Target, a DUF4440 domain-containing protein from Actinomyces: MSRRPHESRTLSRSRTQVHPHPHASEIAPRAAADLYSLLCDAMVAADTKAIDALLTDYCVLTHMTGYPQPKVEWLGDIANGAMRYHSHEVVSVEPDTIAGFPVVRGRTRTTATLWGGRGTWNLQIVGYVVPDADPDPERNPTGFRFSRLDASTW

Starting design, a 90-residue minibinder: SDEVERLFRELRDKFMQLIADFKSGKDGLTAEGAEKKFDAIAKKYSDLIKEAAKGEPDEEQTKLHLMHMVFHYRTLLERAEKAAAKAAAQ

Predicted complex (target, then binder):
């Protein structure tokens, strides 16, 4: 079995001081689907180590409430049960760009109990992606991490 | 709708300002005072948002989003209150 479900040819760093030039081929549809699926599965499992490996240290999740939650706080709220994700029914996962930056746009119907309120939301997460600078291939074989997560409704 | 989205942005801004005012001690705001202000903001905007969403195709999802807004920011206020009480006890 491959350590990665998809080919790893989507991104290469070749020089110090060269800014990456994002383009559509750097996050192929298979890589986008894998990264998003790993995130969704880790959220339902409340597996904060798995989520940690999918996010940069500086990642902020802006909730659909508008609150910008830092990674450390979000993982803490998953660990303490304030945020419990019961299921994600995936509707679509699309690579995209926003202002020239590669993103993954995932749309789900998500059943969760968040802050004591249970519901099923039409949840969109737009995740900005960057090359993975701190690889943990057992938890994240994709070569990418989310640097920013923006949650909204769809 | 644009109106519902605008009302949610205003509600977020009001809640975030209230929590910031509590944390900074603006005008001697107490936990009880902050909770009263929270309830007034939540009632005003719940009424406005429910009216604006009435009859729209996404009315159920809007009401769910409203519940989520209120629960989330109430939790954030409660955490700020607990942190203030802990600091005062030291």
């Amino acid at each position: 079995m491959s350590r990665r479900p998809h080919e790893s040819r989507t991104l290469s760093r070749s020089r110090t001081q060269v800014h990456p030039h994002p383009h559509a081929s750097e996050i192929a549809p298979r890589a986008a689907a894998d990264l998003y699926s790993l995130l969704c599965d880790a959220m339902v499992a409340a597996d904060t180590k798995a989520i940690d490996a999918l996010l940069t240290d500086y990642c902020v999740l802006t909730h659909m409430t508008g609150y910008p939650q830092p990674k450390v706080e979000w993982l803490g709220d998953i660990a303490n049960g304030a945020m419990r994700y019961h299921s994600h029914e995936v509707v679509s996962v699309e690579p995209d760009t926003i202002a020239g930056f590669p993103v993954v746009r995932g749309r789900t119907r998500t059943t969760a109990t968040l802050w004591g309120g249970r519901g099923t939301w039409n949840l969109q997460i737009v995740g900005y992606v960057v090359p993975d600078a701190d690889p943990d291939p057992e938890r994240n074989p994709t070569g990418f991490r989310f640097s920013r997560l923006d949650a909204s409704t769809w | 709708s644009d109106e519902v989205e605008r009302l949610f942005r205003e509600l977020r801004d009001k809640f975030m300002q209230l929590i910031a005012d509590f944390k900074s001690g603006k005008d001697g705001l107490t936990a009880e005072g902050a909770e009263k202000k929270f309830d007034a903001i939540a009632k005003k905007y719940s009424d406005l948002i429910k009216e604006a969403a009435k009859g729209e195709p996404d009315e159920e999802q809007t009401k769910l989003h409203l519940m989520h807004m209120v629960f989330h920011y109430r939790t954030l206020l409660e955490r700020a209150e607990k942190a203030a009480a802990k600091a005062a006890a030291q």

The site comprised the target's His63 to Tyr67 segment and its Leu114 to Asn122 segment, both a mixture of strand and loop, together with Asp77 on a helix. The binder met this surface with helix 3, while Arg12 of helix 1 rested on target Gly66. All structures and outcomes described here were computed from models of the interface, not measured. Each variant was made from, and compared with, the best design up to that point, termed the baseline. Mutated residues lay in binder helix 3 unless stated otherwise.

## Variant 1: Phe71 to Ile, Tyr73 to Phe

Binder Phe71 lay against target Gly116 and Gly117, and Tyr73 hydrogen-bonded to the backbone of target Thr65 and Tyr67. With Ile and Phe in their places, the predicted association seemed to hold. Ile71 contacted target Trp115, and Phe73, lacking the hydroxyl, leaned on target Tyr67. New nonpolar packing may have offset the lost hydrogen bonds. The starting design remained the baseline.

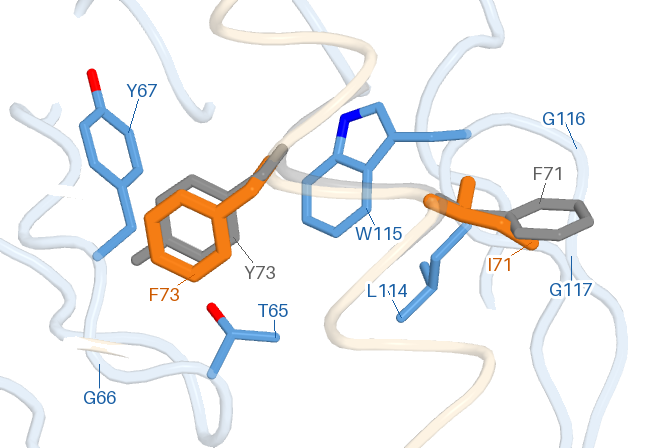
Phe71 to Ile and Tyr73 to Phe, with old side chains gray, new ones orange, and target residues including Thr65, Tyr67 and Trp115 blue. Throughout, dashed lines are the polar contacts of just the one model drawn; the text goes by what most predictions agree on, which may be fewer bonds.

## Variant 2: Phe71 to Ile, His72 to Asn

Phe71 to Ile was next paired with His72 to Asn. Binder His72 had nestled among target His63, Thr65, Tyr67 and Trp115, hydrogen-bonding to Thr65. The prediction was for a far worse binder, and the pair was not kept. No reliable complex emerged. Because Ile71 had been tolerated in variant 1, loss of the histidine ring was the likelier cause.

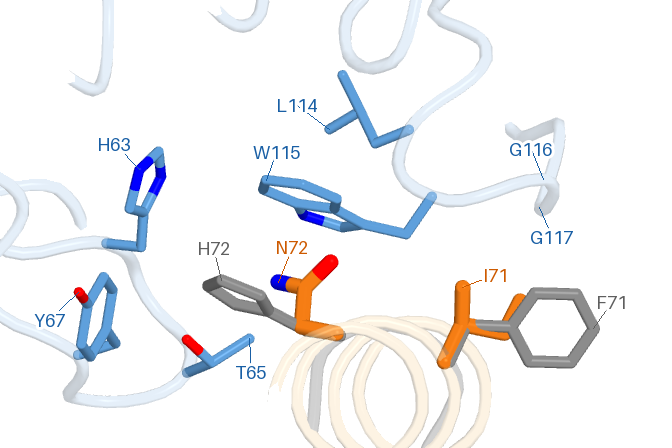
His72 to Asn and Phe71 to Ile, overlaid on the baseline pose near target His63, Thr65, Tyr67 and Trp115.

## Variant 3: Phe71 to Val

Binder Phe71, whose ring covered target Gly116 and Gly117, was mutated alone. Following Phe71 to Val, the design was predicted to bind more strongly, and it became the baseline. Val71 only grazed target Leu114, Trp115 and Gly117, so added contact did not explain the gain. A smaller side chain may have let the helix settle more easily against this loop.

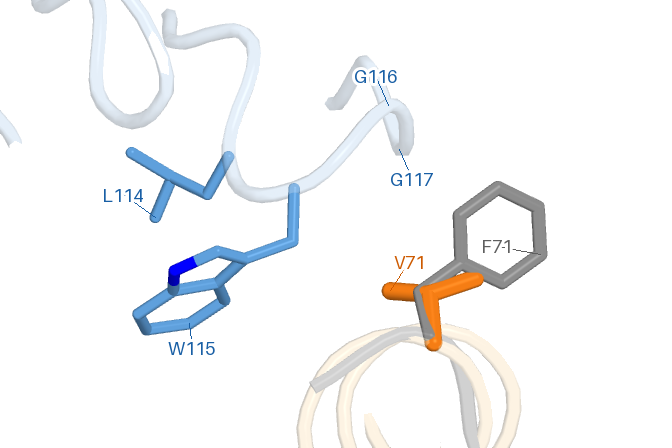
Phe71 to Val beside target Leu114, Trp115, Gly116 and Gly117.

## Variant 4: Val71 to Ala, Arg79 to Ala

Alanine replaced both binder Val71, at the edge of the target's Trp115 loop, and Arg79, which formed a salt bridge with target Asp77. Judged against the baseline, the variant's modelled hold was far looser, and it was dropped. Its placement on the target was uncertain. Alanine cannot form the salt bridge, a plausible cost, although shortening residue 71 may also have contributed.

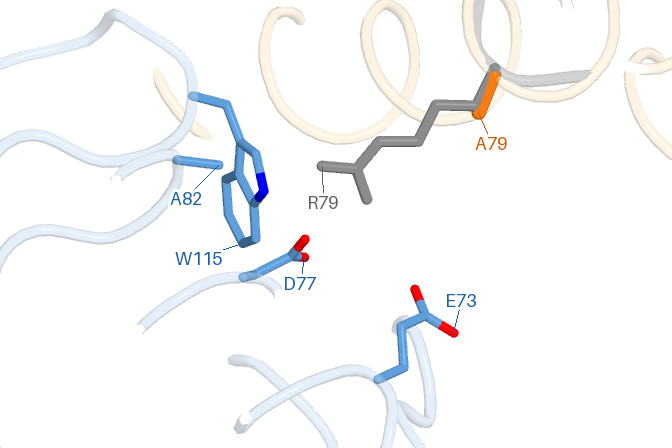
Arg79 to Ala, overlaid on the baseline pose near target Glu73, Asp77 and Trp115.

## Variant 5: Val71 to Asn, His72 to Phe

Binder Val71 and His72 both bordered target Trp115, and His72 also hydrogen-bonded to target Thr65. Predicted affinity for the Asn71 and Phe72 pair was severely compromised, leaving the baseline unchanged.

Phe72 kept the histidine's neighbours and reached target Met83 but could not hydrogen-bond to Thr65, while Asn71 made only glancing contact. Binder His65 also lost its bond to the backbone of target Met64. These polar losses may have outweighed the added packing, though neither mutation was isolated.

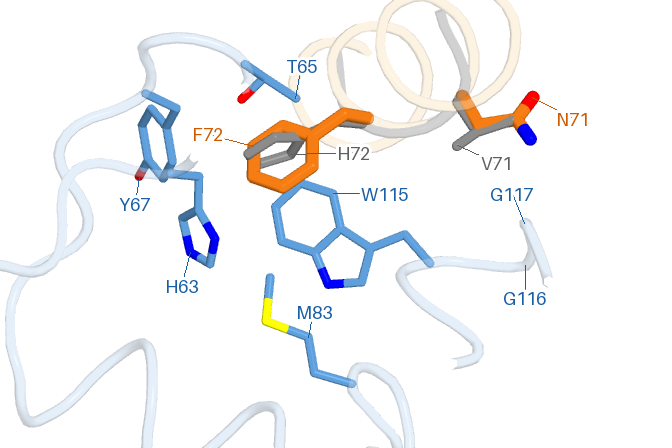
His72 to Phe and Val71 to Asn among target His63, Thr65, Tyr67, Met83 and Trp115.

## Variant 6: Gln61 to Arg, His65 to Asp

Binder Gln61 hydrogen-bonded to the target backbone at Thr120 and Asn122, and His65 did so at Met64. With Arg and Asp substituted, the computed association seemed to deteriorate sharply, and neither was retained. No dependable pose was found. Both mutations put a full charge where a largely neutral side chain had met backbone, which may have been costly to bury.

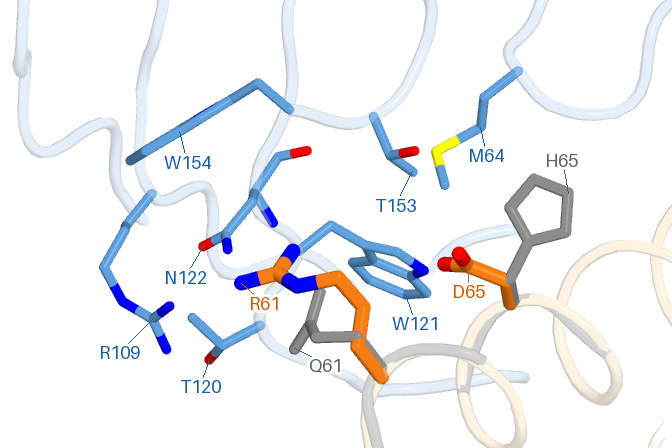
Gln61 to Arg and His65 to Asp, overlaid on the baseline pose near target Met64, Thr120 and Asn122.

## Variant 7: Gln61 to Val, Leu64 to Met

Valine replaced the backbone-bonding Gln61 of the binder, and methionine replaced Leu64, which lay on target Gly119 and Trp121. This was predicted to be a much poorer binder and was set aside. The complex could not be modelled with confidence. Valine lacks the reach and the amide of glutamine, a possible cause that could not be separated from the effect of Met64 in the binder.

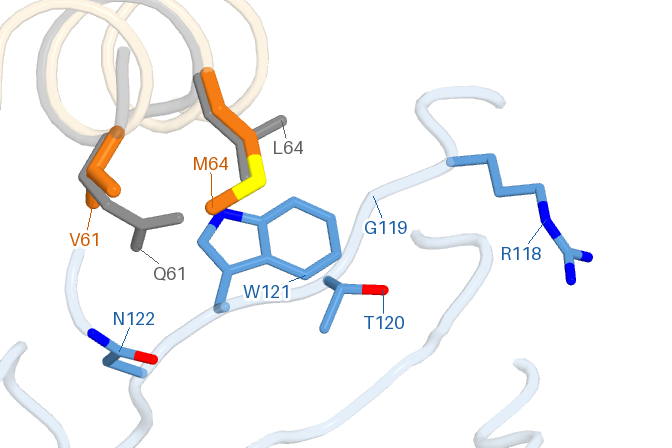
Leu64 to Met and Gln61 to Val, overlaid on the baseline pose along target Arg118 to Asn122.

## Variant 8: Lys86 to Glu

Binder Lys86, near the end of the helix, had no persistent contact with the target. Following Lys86 to Glu, the design was expected to bind about as strongly as before. Glu86 likewise found no partner, which probably explained why reversing the charge mattered little. The baseline kept lysine.

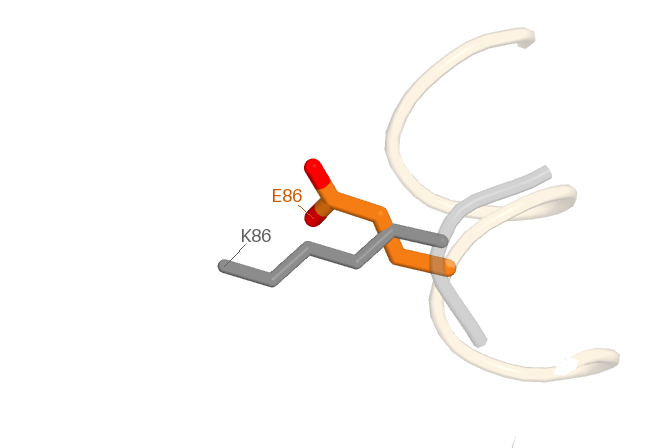
Lys86 to Glu, with no target residue near enough to be drawn.

## Variant 9: His68 to Tyr, Leu76 to Glu

Binder His68 sat among target Met64, Thr65, Leu114, Trp115 and Trp121, and Leu76 rested on target Tyr67. Relative to the baseline, the predicted hold of the Tyr68 and Glu76 variant was looser, and it was not adopted.

Tyr68 hydrogen-bonded to target His63 but lost contact with Trp115. Glu76 bonded to target Tyr67 while approaching target Glu73, and repulsion between the carboxylates may have outweighed the new bonds.

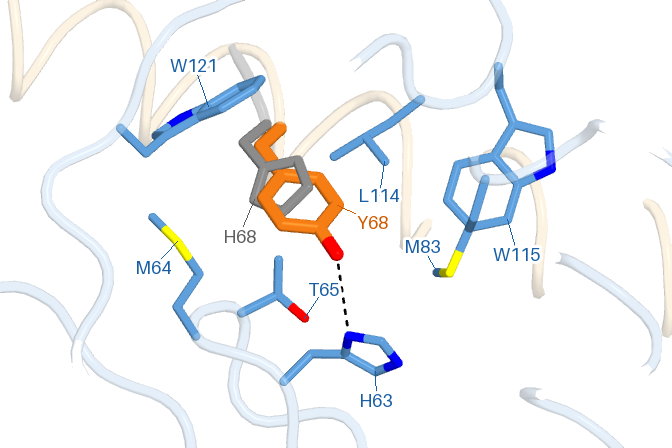
His68 to Tyr among target His63, Met64, Thr65, Leu114 and Trp121.

## Variant 10: Leu64 to Gln, His68 to Tyr

His68 to Tyr, between the two target segments, was combined here with Leu64 to Gln. Binder Leu64 had touched target Gly119 and Trp121. Predicted affinity was improved, and both mutations joined Val71 in the baseline.

Gln64 hydrogen-bonded to the backbone of target Thr120. Tyr68 lay against target Met64, Leu114, Trp115 and Trp121 and bonded to the backbone of Ala112, Gly117 and Gly119. Binder Gln61 left Thr120 and gained contacts with target Thr153 and the Trp154 backbone. Better pairing with exposed target backbone may have helped, but the gain could be assigned only to the pair.

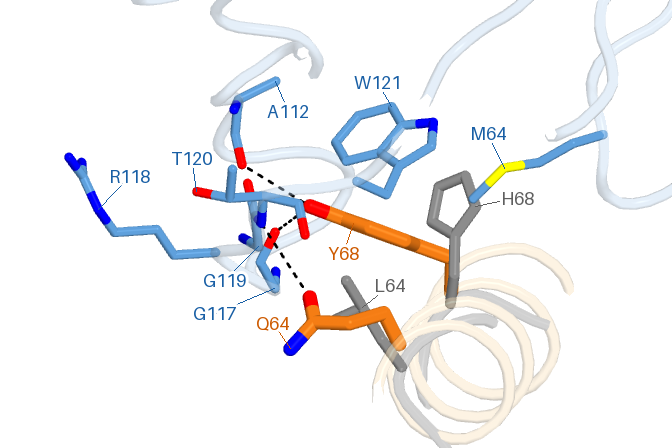
His68 to Tyr and Leu64 to Gln beside target Ala112, Gly117, Gly119, Thr120 and Trp121.

## Variant 11: Arg12 to Tyr, His72 to Lys

Binder Arg12, in helix 1, touched target Gly66, and His72 still lay between target Thr65, Tyr67 and Trp115. With Tyr and Lys at these positions, the modelled association seemed to deteriorate greatly, so the baseline stood. No trustworthy pose was available to show how either new residue contributed.

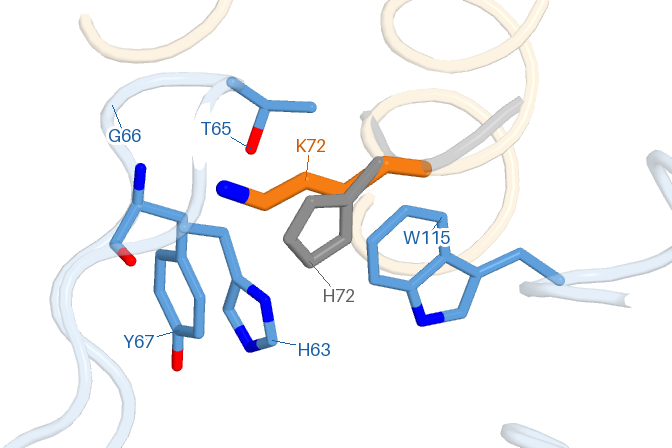
His72 to Lys, overlaid on the baseline pose near target His63, Thr65, Gly66, Tyr67 and Trp115.

## Variant 12: Gln64 to Thr, Tyr68 to Met

Binder Gln64 and Tyr68 both hydrogen-bonded to target backbone between Ala112 and Thr120. Their replacement by Thr and Met was computed to be a roughly neutral change and was not carried forward. Thr64 contacted target Trp121, as did binder Gln61, and Met68 lay on target Leu114 and Trp121. Packing around this tryptophan apparently compensated, suggesting that the lost hydrogen bonds were not essential.

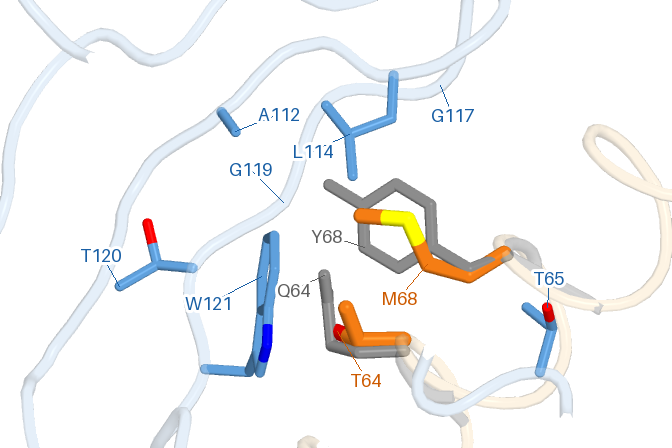
Tyr68 to Met and Gln64 to Thr near target Leu114, Thr120 and Trp121.

## Variant 13: His72 to Lys

Binder His72, bonded to target Thr65 and flanked by His63, Tyr67 and Trp115, was now mutated alone. Following His72 to Lys, the design was predicted to bind far more weakly, and histidine was retained. The binder could not be placed reliably. A flexible, charged chain probably could not replace a compact ring that both packed and hydrogen-bonded. This mutation alone could have accounted for the outcome of variant 11.

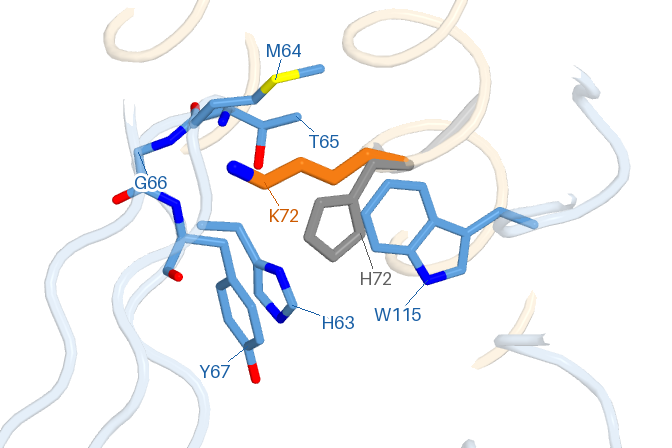
His72 to Lys, overlaid on the baseline pose beside target His63 to Tyr67 and Trp115.

## Variant 14: Leu76 to Gln

Binder Leu76 made a nonpolar contact with target Tyr67. Judged against the baseline, the Gln76 variant's predicted hold was far looser, and leucine stayed. Gln76 still touched Tyr67 and hydrogen-bonded to it and to target Glu73. Farther away, however, binder Gln61 lost target Thr153 and Trp154, and Tyr68 lost its bond to target Ala112 while gaining one to His63. The polar residue may have shifted the helix, or cost more to desolvate than its bonds returned.

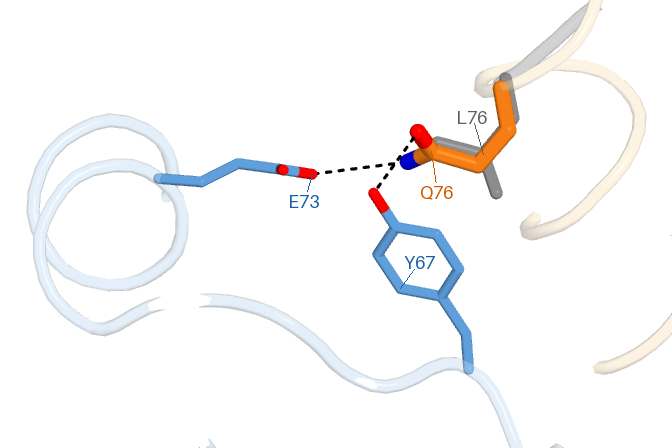
Leu76 to Gln beside target Tyr67 and Glu73.

## Variant 15: Met69 to Arg, Val71 to Asn

Binder Met69 lay on target Thr65, and Val71 on target Trp115. Computed affinity for the Arg69 and Asn71 pair was heavily compromised, and both were discarded. Arg69 added a bond to the backbone of target Met64, but Asn71 scarcely reached Trp115, and binder Gln61 lost its bonds to target Asn122 and Trp154. Asn71 had also appeared in variant 5, hinting that a polar residue was unsuitable there, though it was never tested alone.

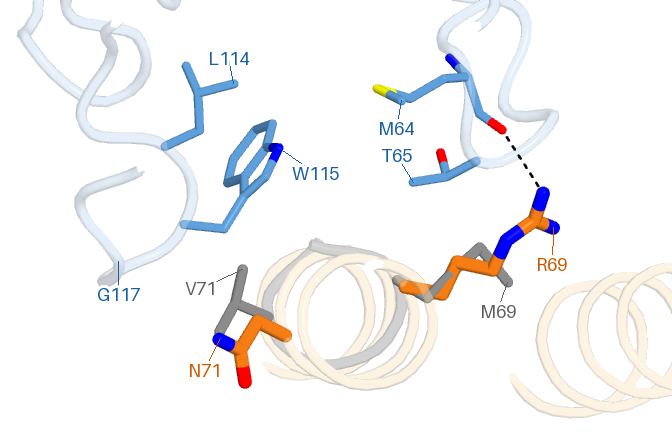
Met69 to Arg and Val71 to Asn near target Met64, Thr65 and Trp115.

## Variant 16: Arg79 to Tyr

Binder Arg79 formed the salt bridge with target Asp77. With Arg79 to Tyr, the predicted association seemed to deteriorate markedly, and the baseline was unchanged. Tyr79 hydrogen-bonded to Asp77 without offering a countercharge, and binder Gln61 lost target Thr153 and Trp154. Together with variant 4, this suggested that the charge pairing mattered.

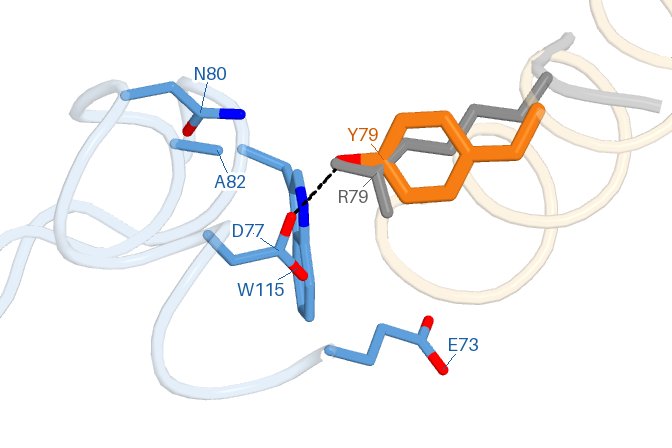
Arg79 to Tyr near target Glu73, Asp77 and Trp115.

## Overall best design and target preferences

Variant 10 was the best overall. It carried Leu64 to Gln, His68 to Tyr and Phe71 to Val, had a confidently modelled interface, and ranked far above the starting design in predicted binding.

Final sequence: SDEVERLFRELRDKFMQLIADFKSGKDGLTAEGAEKKFDAIAKKYSDLIKEAAKGEPDEEQTKQHLMYMVVHYRTLLERAEKAAAKAAAQ

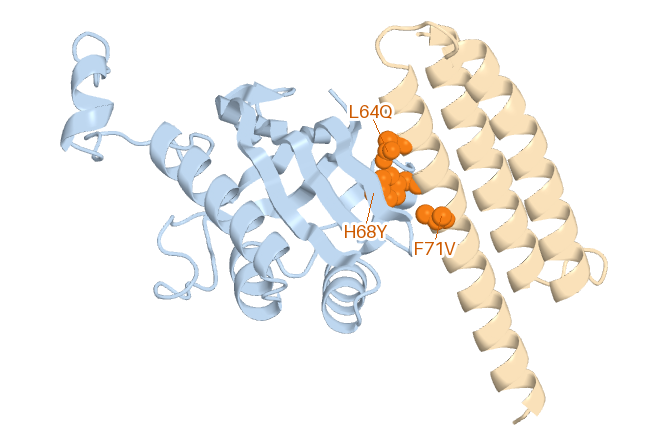
The final complex, with the target pale blue, the binder pale orange, and side chains that differ from the start as orange spheres.

The predictions favored a helix bridging the target's His63 to Tyr67 and Leu114 to Asn122 segments. Single mutations gave the clearest preferences: histidine at binder position 72 to pack and bond to target Thr65, nonpolar leucine at 76 against target Tyr67, positively charged arginine at 79 opposite target Asp77, and compact valine in preference to phenylalanine at 71. Positions 64 and 68 were served about equally by Gln and Tyr, which bonded to target backbone, and by Thr and Met, which packed around target Trp121. Paired mutations supported, less directly, keeping binder Gln61 and His65 as partners for target backbone.

The predictions disfavored lysine at 72, glutamine at 76 and tyrosine at 79. With less certainty, they also argued against other replacements of His72, asparagine at 71, and an acidic residue near target Glu73. Added hydrogen bonds did not by themselves signal better predicted binding, particularly where they came at the expense of a nonpolar side chain or the salt bridge.